Client: Which surface of the target does my nanobody cover? The target is the PurS subunit of phosphoribosylformylglycinamidine synthase, from the Parcubacteria group.

Target sequence: MRKFQVTVYVFRKVGCSNPEESTTLAALHRLDLQVISGIRMGRCFLLSVDAQDEIDAGQAAQTACKKLLANLVMEQFEIVGIRETK

Starting nanobody: EVQLVESGGGTVQPGGSLRLSCEVSGTNISIDVMGWDRQAPGKQRELVATISSNGIIIYADSVKGRFAISRDKDKNTVYLEMNNLKPEDTAVYYCDVLWSRRGSVRWKYSWGQGTQVTVSS

Structure prediction before any mutation:
């Protein structure tokens, strides 16, 4: 088995409101950062995965997201990187 | 982006069989993992089966020995053969894929609109 780090972003789907985003944007505007016209918030997971290759590591990460890390009703996920570690 | 079209759902009696299929299309894409989820009324969406481009298969414990996932040689179509169906298998079944645009390091997850499977006497 080889070792990988799989980087996963989990964030709200487009069109699914997130009150924390709206509240945070309003707070930024009160700090005179009106140039920031939008914000999206999410979670990042750095998964340590034992696998034979990147494809297997990605499949494991997908399974983790589907079973636990993401609420697929309201959220979506992306694997933004897979890196072998030493 | 990708489009997923599921078919093969329907109503069967307990002990019956169905074969689901899903054709995935898109421009300049690589498909790394294909699979099936399901969601029964009032329940959370759950993994049923996945198959990677390496041929590695993962099943949910509840369907092992009864369901078989496979994909075509062209690798853009995935199937789910469901045997010995039980009332608890009643759900909307979603085809899903883990894919990337060619040249991209980002892998995206997409699913279809689903196909209804109903097991009732």
């Amino acid at each position: 088995m080889r070792k990988f780090q799989v980087t996963v972003y989990v964030f709200r789907k487009v069109g699914c409101s997130n009150p924390e985003e709206s509240t945070t944007l309003a707070a930024l505007h009160r700090l005179d950062l009106q140039v920031i016209s939008g914000i999206r918030m999410g979670r990042c997971f750095l998964l340590s995965v034992d696998a034979q290759d990147e494809i297997d590591a990605g499949q494991a990460a997908q399974t983790a997201c589907k079973k636990l890390l993401a609420n697929l009703v309201m959220e979506q996920f992306e694997i933004v990187g897979i890196r072998e570690t030493k | 982006e990708v489009q997923l079209v599921e078919s093969g759902g329907g109503t069967v009696q307990p002990g019956g069989s169905l074969r689901l299929s899903c054709e995935v299309s898109g421009t300049n894409i690589s498909i790394d993992v294909m699979g099936w989820d399901r969601q029964a009324p009032g329940k959370q969406r759950e993994l049923v089966a996945t198959i990677s481009s390496n041929g590695i298969i993962i099943y949910a414990d509840s369907v092992k020995g009864r369901f078989a996932i496979s994909r075509d040689k062209d690798k853009n179509t995935v199937y789910l053969e469901m045997n010995n169906l039980k009332p608890e298998d009643t759900a909307v079944y979603y085809c899903d894929v883990l894919w990337s645009r060619r040249g991209s390091v980002r892998w995206k997850y997409s699913w279809g609109q689903g196909t209804q499977v109903t097991v009732s006497s």

Consultant: Mainly a helix and a neighbouring strand. Numbering sequentially along each chain, the binder's CDR1 and CDR2 meet the helix around target Ile55, Asp56 and Gln59, while CDR3 reaches across to the strand from Phe77 to Ile82. All structures and outcomes here are computed, with nothing measured in a lab.

Client: Taking that nanobody as the parent sequence, does binding rise after p.Ile56Arg in CDR2?

Consultant: Yes, predicted binding rises, and the change is carried forward. Binder Ile56 rests against target Asp56, with a backbone hydrogen bond to Gln59. Arginine adds a salt bridge to Asp56 and a hydrogen bond to target Gln52. This acidic patch probably prefers a polar neighbour to a hydrocarbon.

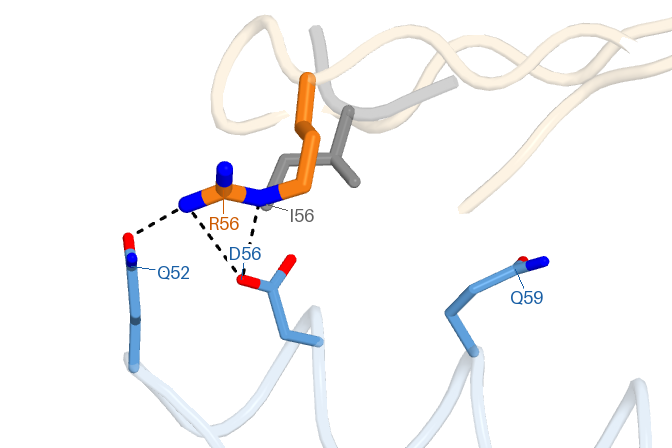
The p.Ile56Arg change beside target Gln52, Asp56 and Gln59, with the old side chain gray, the new one orange and target residues blue. Here and below, any dashes link polar atoms that lie close in one sampled model; only those that persist from model to model count as bonds in the text.

Client: Is the p.Asp32Ile candidate, in CDR1, a poorer binder than the new parent sequence?

Consultant: No, it is a better binder in the predictions and joins the parent sequence. Both side chains lie against target Ile55. The likely benefit is removing a negative charge from beside a hydrophobic residue in an otherwise acidic area.

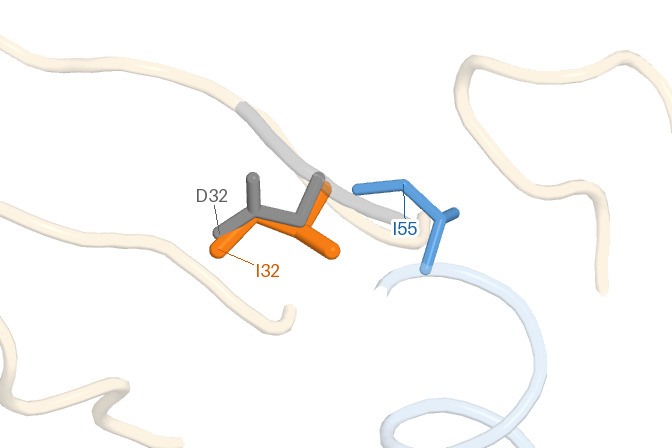
The p.Asp32Ile change beside target Ile55.

Client: Would dropping p.Leu98Phe, in CDR3, mean missing a better binder?

Consultant: No, drop it; predicted binding declines sharply. Binder Leu98 sits against target Gln62 and Ile79. Phenylalanine also reaches Gly58, but binder Val33 loses Gln62 and binder Ile58 loses Gln59. The ring may be too bulky for the space between helix and strand.

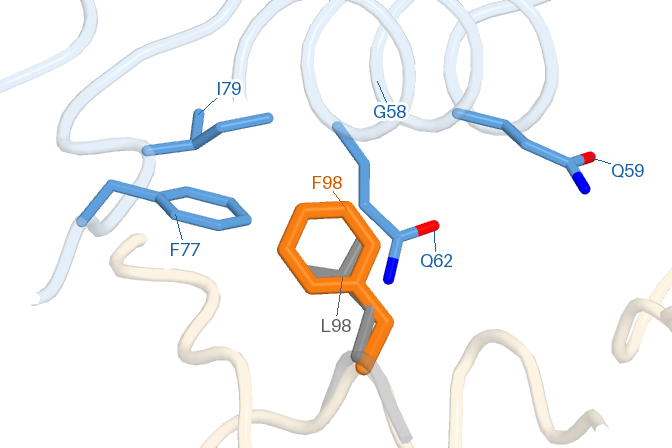
The p.Leu98Phe change among target Gly58, Gln59, Gln62, Phe77 and Ile79.

Client: Rank p.Arg106Tyr, in CDR3, against the parent sequence. Which binds more strongly?

Consultant: The parent sequence is predicted to. Binder Arg106 forms a salt bridge with target Glu78 and leans on Val80. Tyrosine keeps only the Val80 contact, which suggests that the charge pair matters.

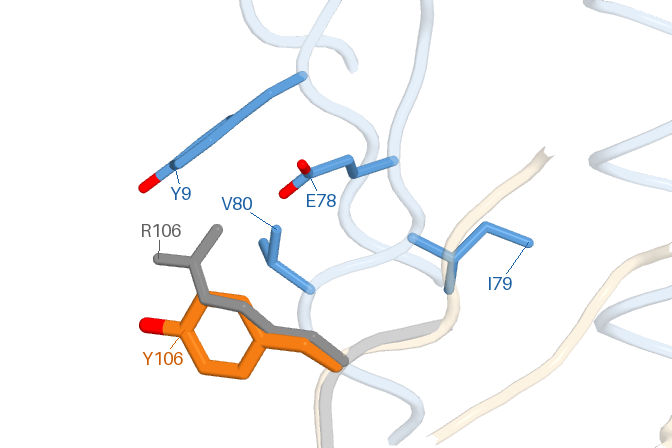
The p.Arg106Tyr change near target Tyr9, Glu78, Ile79 and Val80.

Client: Should the p.Arg56Asn candidate bind worse than the parent sequence?

Consultant: No, it is expected to bind about the same, so arginine stays. Asparagine gives up the contact with target Asp56, keeps the backbone hydrogen bond to Gln59 and adds another bond to that residue. Positive charge is apparently not essential here.

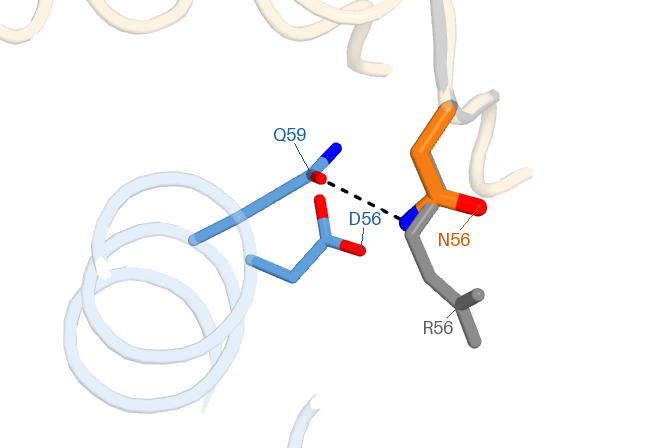
The p.Arg56Asn change beside target Asp56 and Gln59.

Client: Does binding rise after p.Val33Pro in CDR1?

Consultant: No, predicted binding falls steeply. Binder Val33 nestles against target Gln59 and Gln62. With proline, the complex cannot be modelled reliably, so there are no new contacts to interpret. Proline restricts the backbone and lacks an amide hydrogen, which may distort the loop.

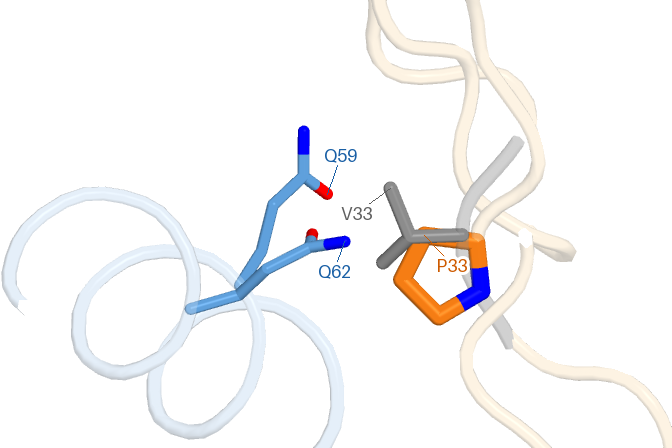
The p.Val33Pro change near target Gln59 and Gln62.

Client: Is the candidate combining p.Ser52Met, p.Asn54Ser and p.Ile58Arg in CDR2 a poorer binder?

Consultant: No, it is modelled as equivalent and is not adopted. Methionine settles onto target Ile55, Asp56 and Gln59, which serine only brushes. Binder Arg58 swaps packing on Gln59 for a hydrogen bond and forms a salt bridge with Asp56. However, binder Ser54 loses asparagine's bond to target Asp53, and some contacts with Gln59 and Gln62 disappear elsewhere. Gains and losses may cancel.

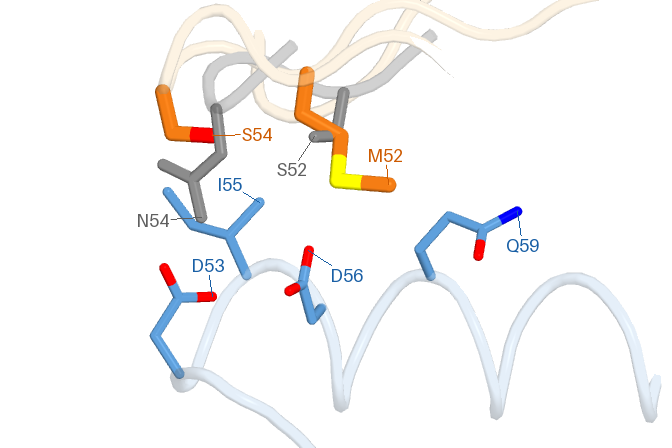
The p.Ser52Met and p.Asn54Ser changes near target Asp53, Ile55, Asp56 and Gln59.

Client: If I set aside p.Arg56Lys, do I miss a better binder?

Consultant: No, predicted binding is about the same. Lysine keeps the backbone hydrogen bond to target Gln59 but leaves Asp56. As with asparagine, another polar residue seems to serve without that contact.

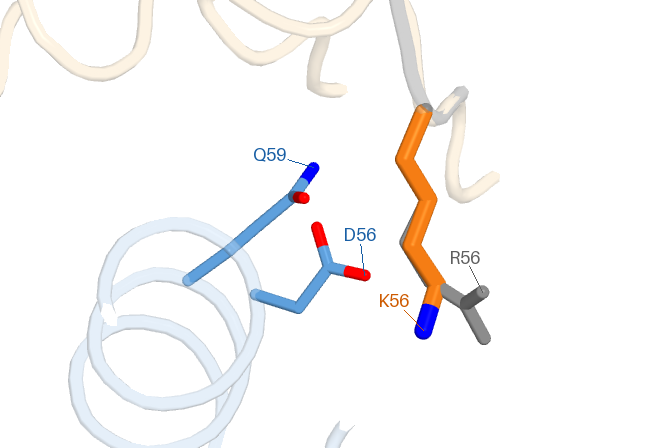
The p.Arg56Lys change beside target Asp56 and Gln59.

Client: Which binds more strongly, p.Ile32Phe or the parent sequence?

Consultant: Neither; they look equivalent in the predictions, and isoleucine stays. Phenylalanine only grazes target Ile55, where isoleucine packs against it. That suggests the earlier gain owes more to removing aspartate than to a precise fit.

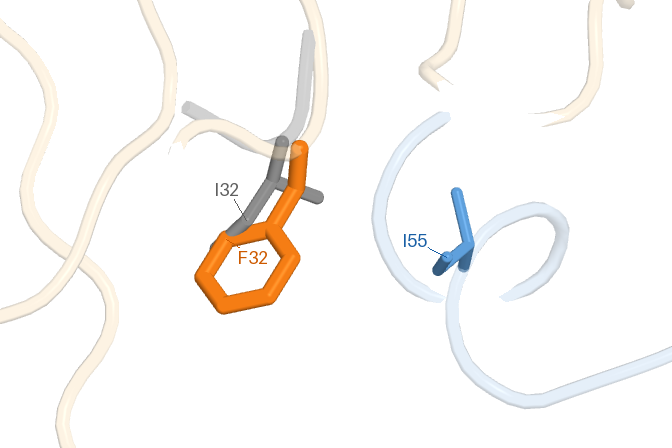
The p.Ile32Phe change beside target Ile55.

Client: As we choose what to keep, should we expect p.Asn54Val to bind worse?

Consultant: No, expect about the same as the parent sequence. Valine loses asparagine's hydrogen bond to target Asp53 but still touches Ile55. That bond seems dispensable, or the hydrophobic contact makes up for it.

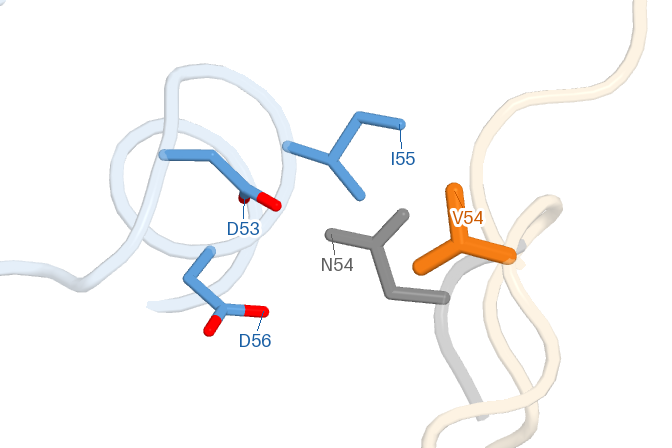
The p.Asn54Val change near target Asp53, Ile55 and Asp56.

Client: Determine whether binding rises after p.Val105Thr in CDR3.

Consultant: No, predicted binding stays flat. Valine and threonine both merely skim target Ile79, Val80 and Gly81, so the new hydroxyl probably has little to engage.

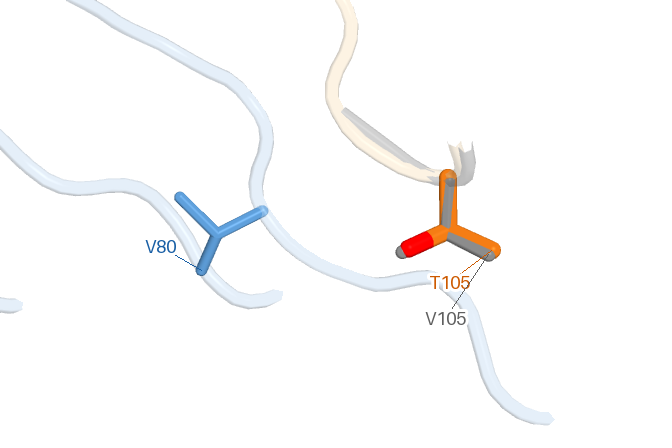
The p.Val105Thr change near target Val80.

Client: Is the p.Trp107Asn candidate, also in CDR3, a poorer binder?

Consultant: Yes, it is predicted to be poorer. Binder Trp107 spans target Ile55 and Gly58 on the helix and Ile79 and Ile82 on the strand, with a backbone-to-backbone hydrogen bond to Ile79. Asparagine keeps that bond and adds another to the same backbone, but of those four residues it touches only Ile79. The extra bond apparently cannot replace broad hydrophobic coverage.

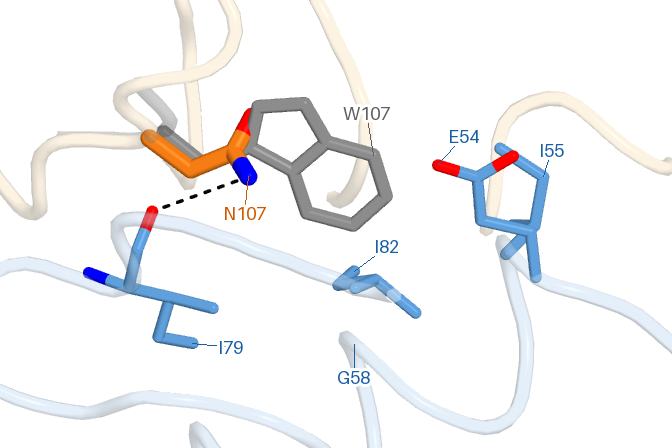
The p.Trp107Asn change among target Glu54, Ile55, Gly58, Ile79 and Ile82.

Client: Would leaving out p.Val105Ile cost me a better binder?

Consultant: No, it is expected to bind about the same. Despite its extra carbon, isoleucine remains at the fringe of target Ile79, Val80 and Gly81, just like valine.

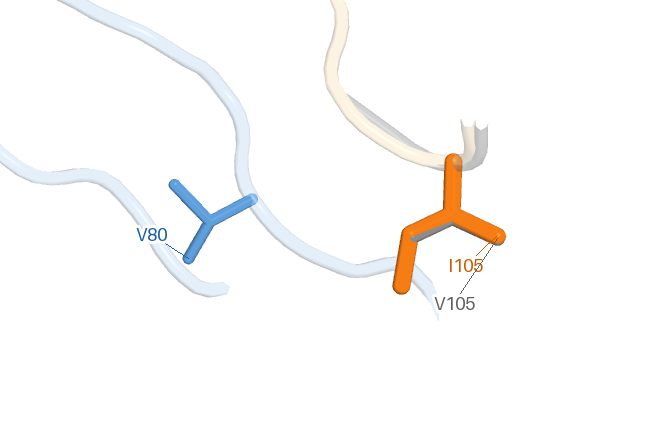
The p.Val105Ile change near target Val80.

Client: How does the candidate with p.Ser52His, p.Ser53Gly and p.Lys108Ile rank against the parent sequence?

Consultant: The parent sequence is predicted to bind far more strongly. Histidine gains packing on target Ile55 and a hydrogen bond to Asp56, while glycine loses serine's faint touch on Ile55. In CDR3, isoleucine still meets target Glu78, but without lysine's complementary charge. Binder Val33, Asn54 and Ile58 each lose a helix contact. CDR2 may be displaced, though no single change can be blamed.

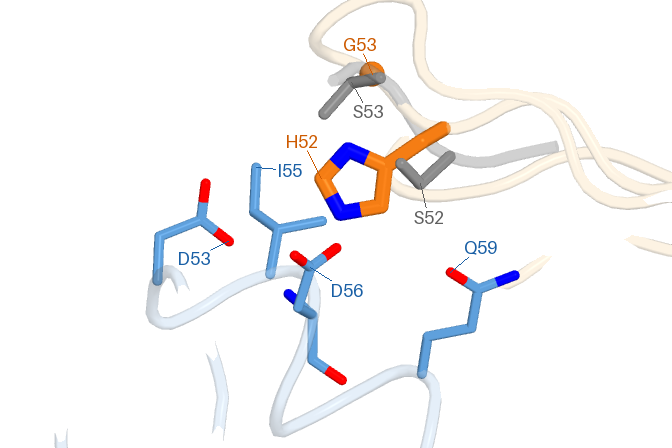
The p.Ser52His and p.Ser53Gly changes near target Asp53, Ile55, Asp56 and Gln59.

Client: Should p.Ser30Arg, in CDR1, bind worse than the parent sequence?

Consultant: No, its predicted binding is about the same. Serine has no lasting contact with the target, and arginine only just reaches Ile55, finding no acidic partner.

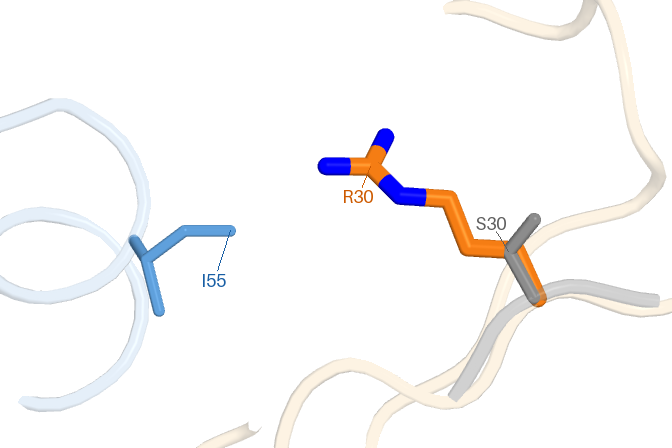
The p.Ser30Arg change near target Ile55.

Client: Does binding rise with p.Thr50Asn, p.Ile57Leu and p.Ile58Arg together in CDR2?

Consultant: Yes, predicted binding rises, and all three enter the parent sequence. Binder Asn50 gives up threonine's hydrogen bond to target Gln59, while Arg58 makes one and retains isoleucine's packing there. Binder residue 57 makes no steady contact either way, and Arg56 regains its bond to target Gln52. Arginine plausibly suits the polar Gln59, but it also appears in the earlier neutral combination, so the credit belongs to the set.

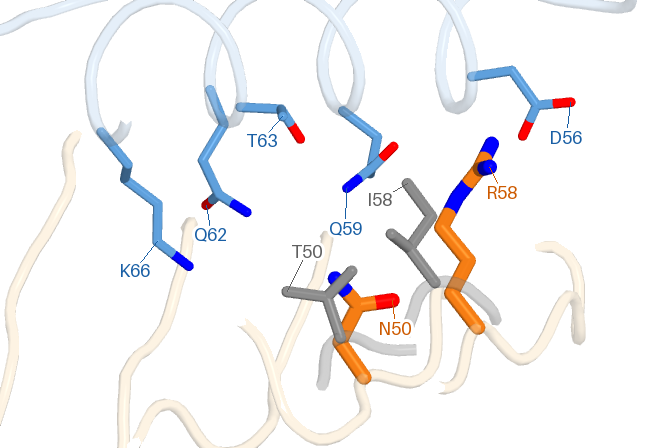
The p.Ile58Arg and p.Thr50Asn changes near target Asp56, Gln59, Gln62, Thr63 and Lys66.

Client: Is the candidate with p.Ser52Gly, p.Leu98Gln and p.Arg106Ser poorer than this parent sequence?

Consultant: Yes, much poorer in the predictions. Glycine loses serine's light contacts with target Ile55 and Gln59. Glutamine keeps target Gln62 but loses Ile79. Binder Ser106 trades the Glu78 salt bridge and Val80 packing for hydrogen bonds to Glu78 and the Ile79 backbone. Binder Lys108 picks up a salt bridge to Glu78, yet lost hydrophobic packing may outweigh it. The individual effects cannot be separated.

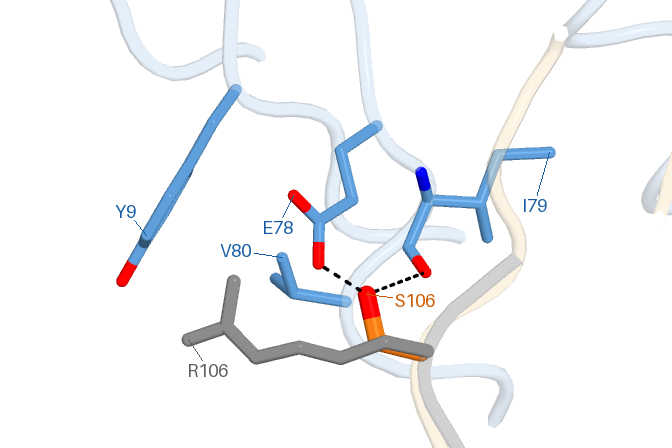
The p.Arg106Ser change near target Tyr9, Glu78, Ile79 and Val80.

Client: Would I miss a better binder by dropping p.Arg56Tyr?

Consultant: No, drop it; predicted binding declines. In this parent sequence, binder Arg56 forms salt bridges with target Asp53 and Asp56, and both packs against and hydrogen-bonds to Gln52. Tyrosine keeps only the hydrogen bond. Since asparagine and lysine are tolerated in the earlier parent sequence, the bulky, less polar ring may matter as well as the lost charge.

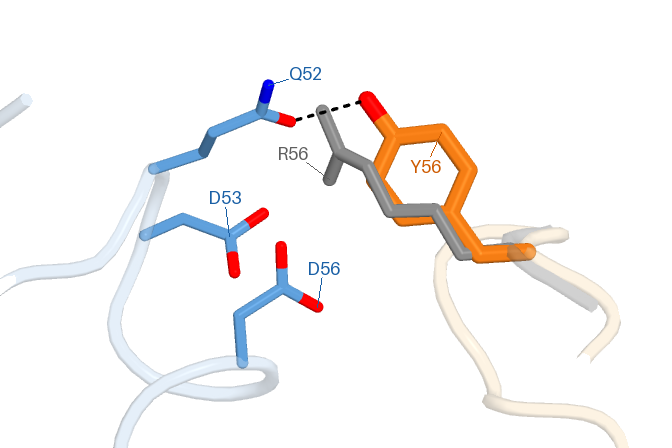
The p.Arg56Tyr change near target Gln52, Asp53 and Asp56.

Client: Which design comes out best overall?

Consultant: The one carrying p.Asp32Ile, p.Thr50Asn, p.Ile56Arg, p.Ile57Leu and p.Ile58Arg. It is predicted to bind far better than the starting nanobody, with a confidently modelled interface.

Final nanobody: EVQLVESGGGTVQPGGSLRLSCEVSGTNISIIVMGWDRQAPGKQRELVANISSNGRLRYADSVKGRFAISRDKDKNTVYLEMNNLKPEDTAVYYCDVLWSRRGSVRWKYSWGQGTQVTVSS

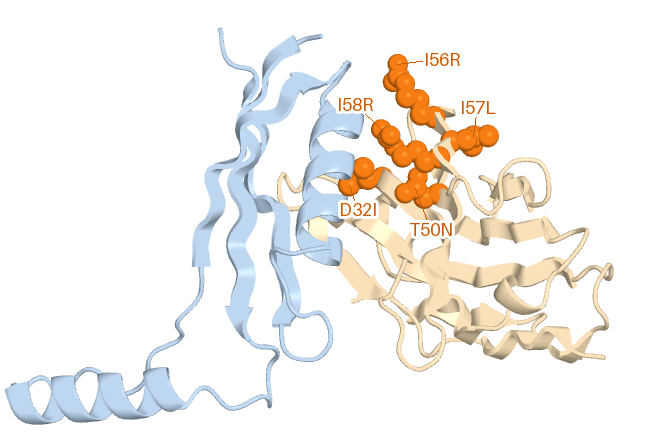
The whole final complex, with the target pale blue, the binder pale orange and side chains that differ from the start as orange spheres.

Client: So what does this target want from a binder?

Consultant: The predictions favor a hydrophobic centre with polar, often positive, residues around it. On the binder, Trp107 spans helix and strand, Leu98 fits against target Gln62 and Ile79, and Val33 rests on Gln59. Position 32 prefers a hydrophobic residue to aspartate beside target Ile55.

At the edges, they favor binder Arg106 opposite target Glu78, and arginine, lysine or asparagine at binder position 56 near the acidic patch. Binder Arg58 is supported only together with Asn50 and Leu57. Binder Asp37 and Asp96 pair with target Lys66, and binder Tyr109 covers Gln62, Lys66, Leu72 and Phe77, though no candidate tests those three positions.

The substitutions at binder positions 30, 54 and 105 make little predicted difference. Those to avoid are proline at 33, phenylalanine at 98, tyrosine at 56 or 106, and a small polar residue in place of Trp107.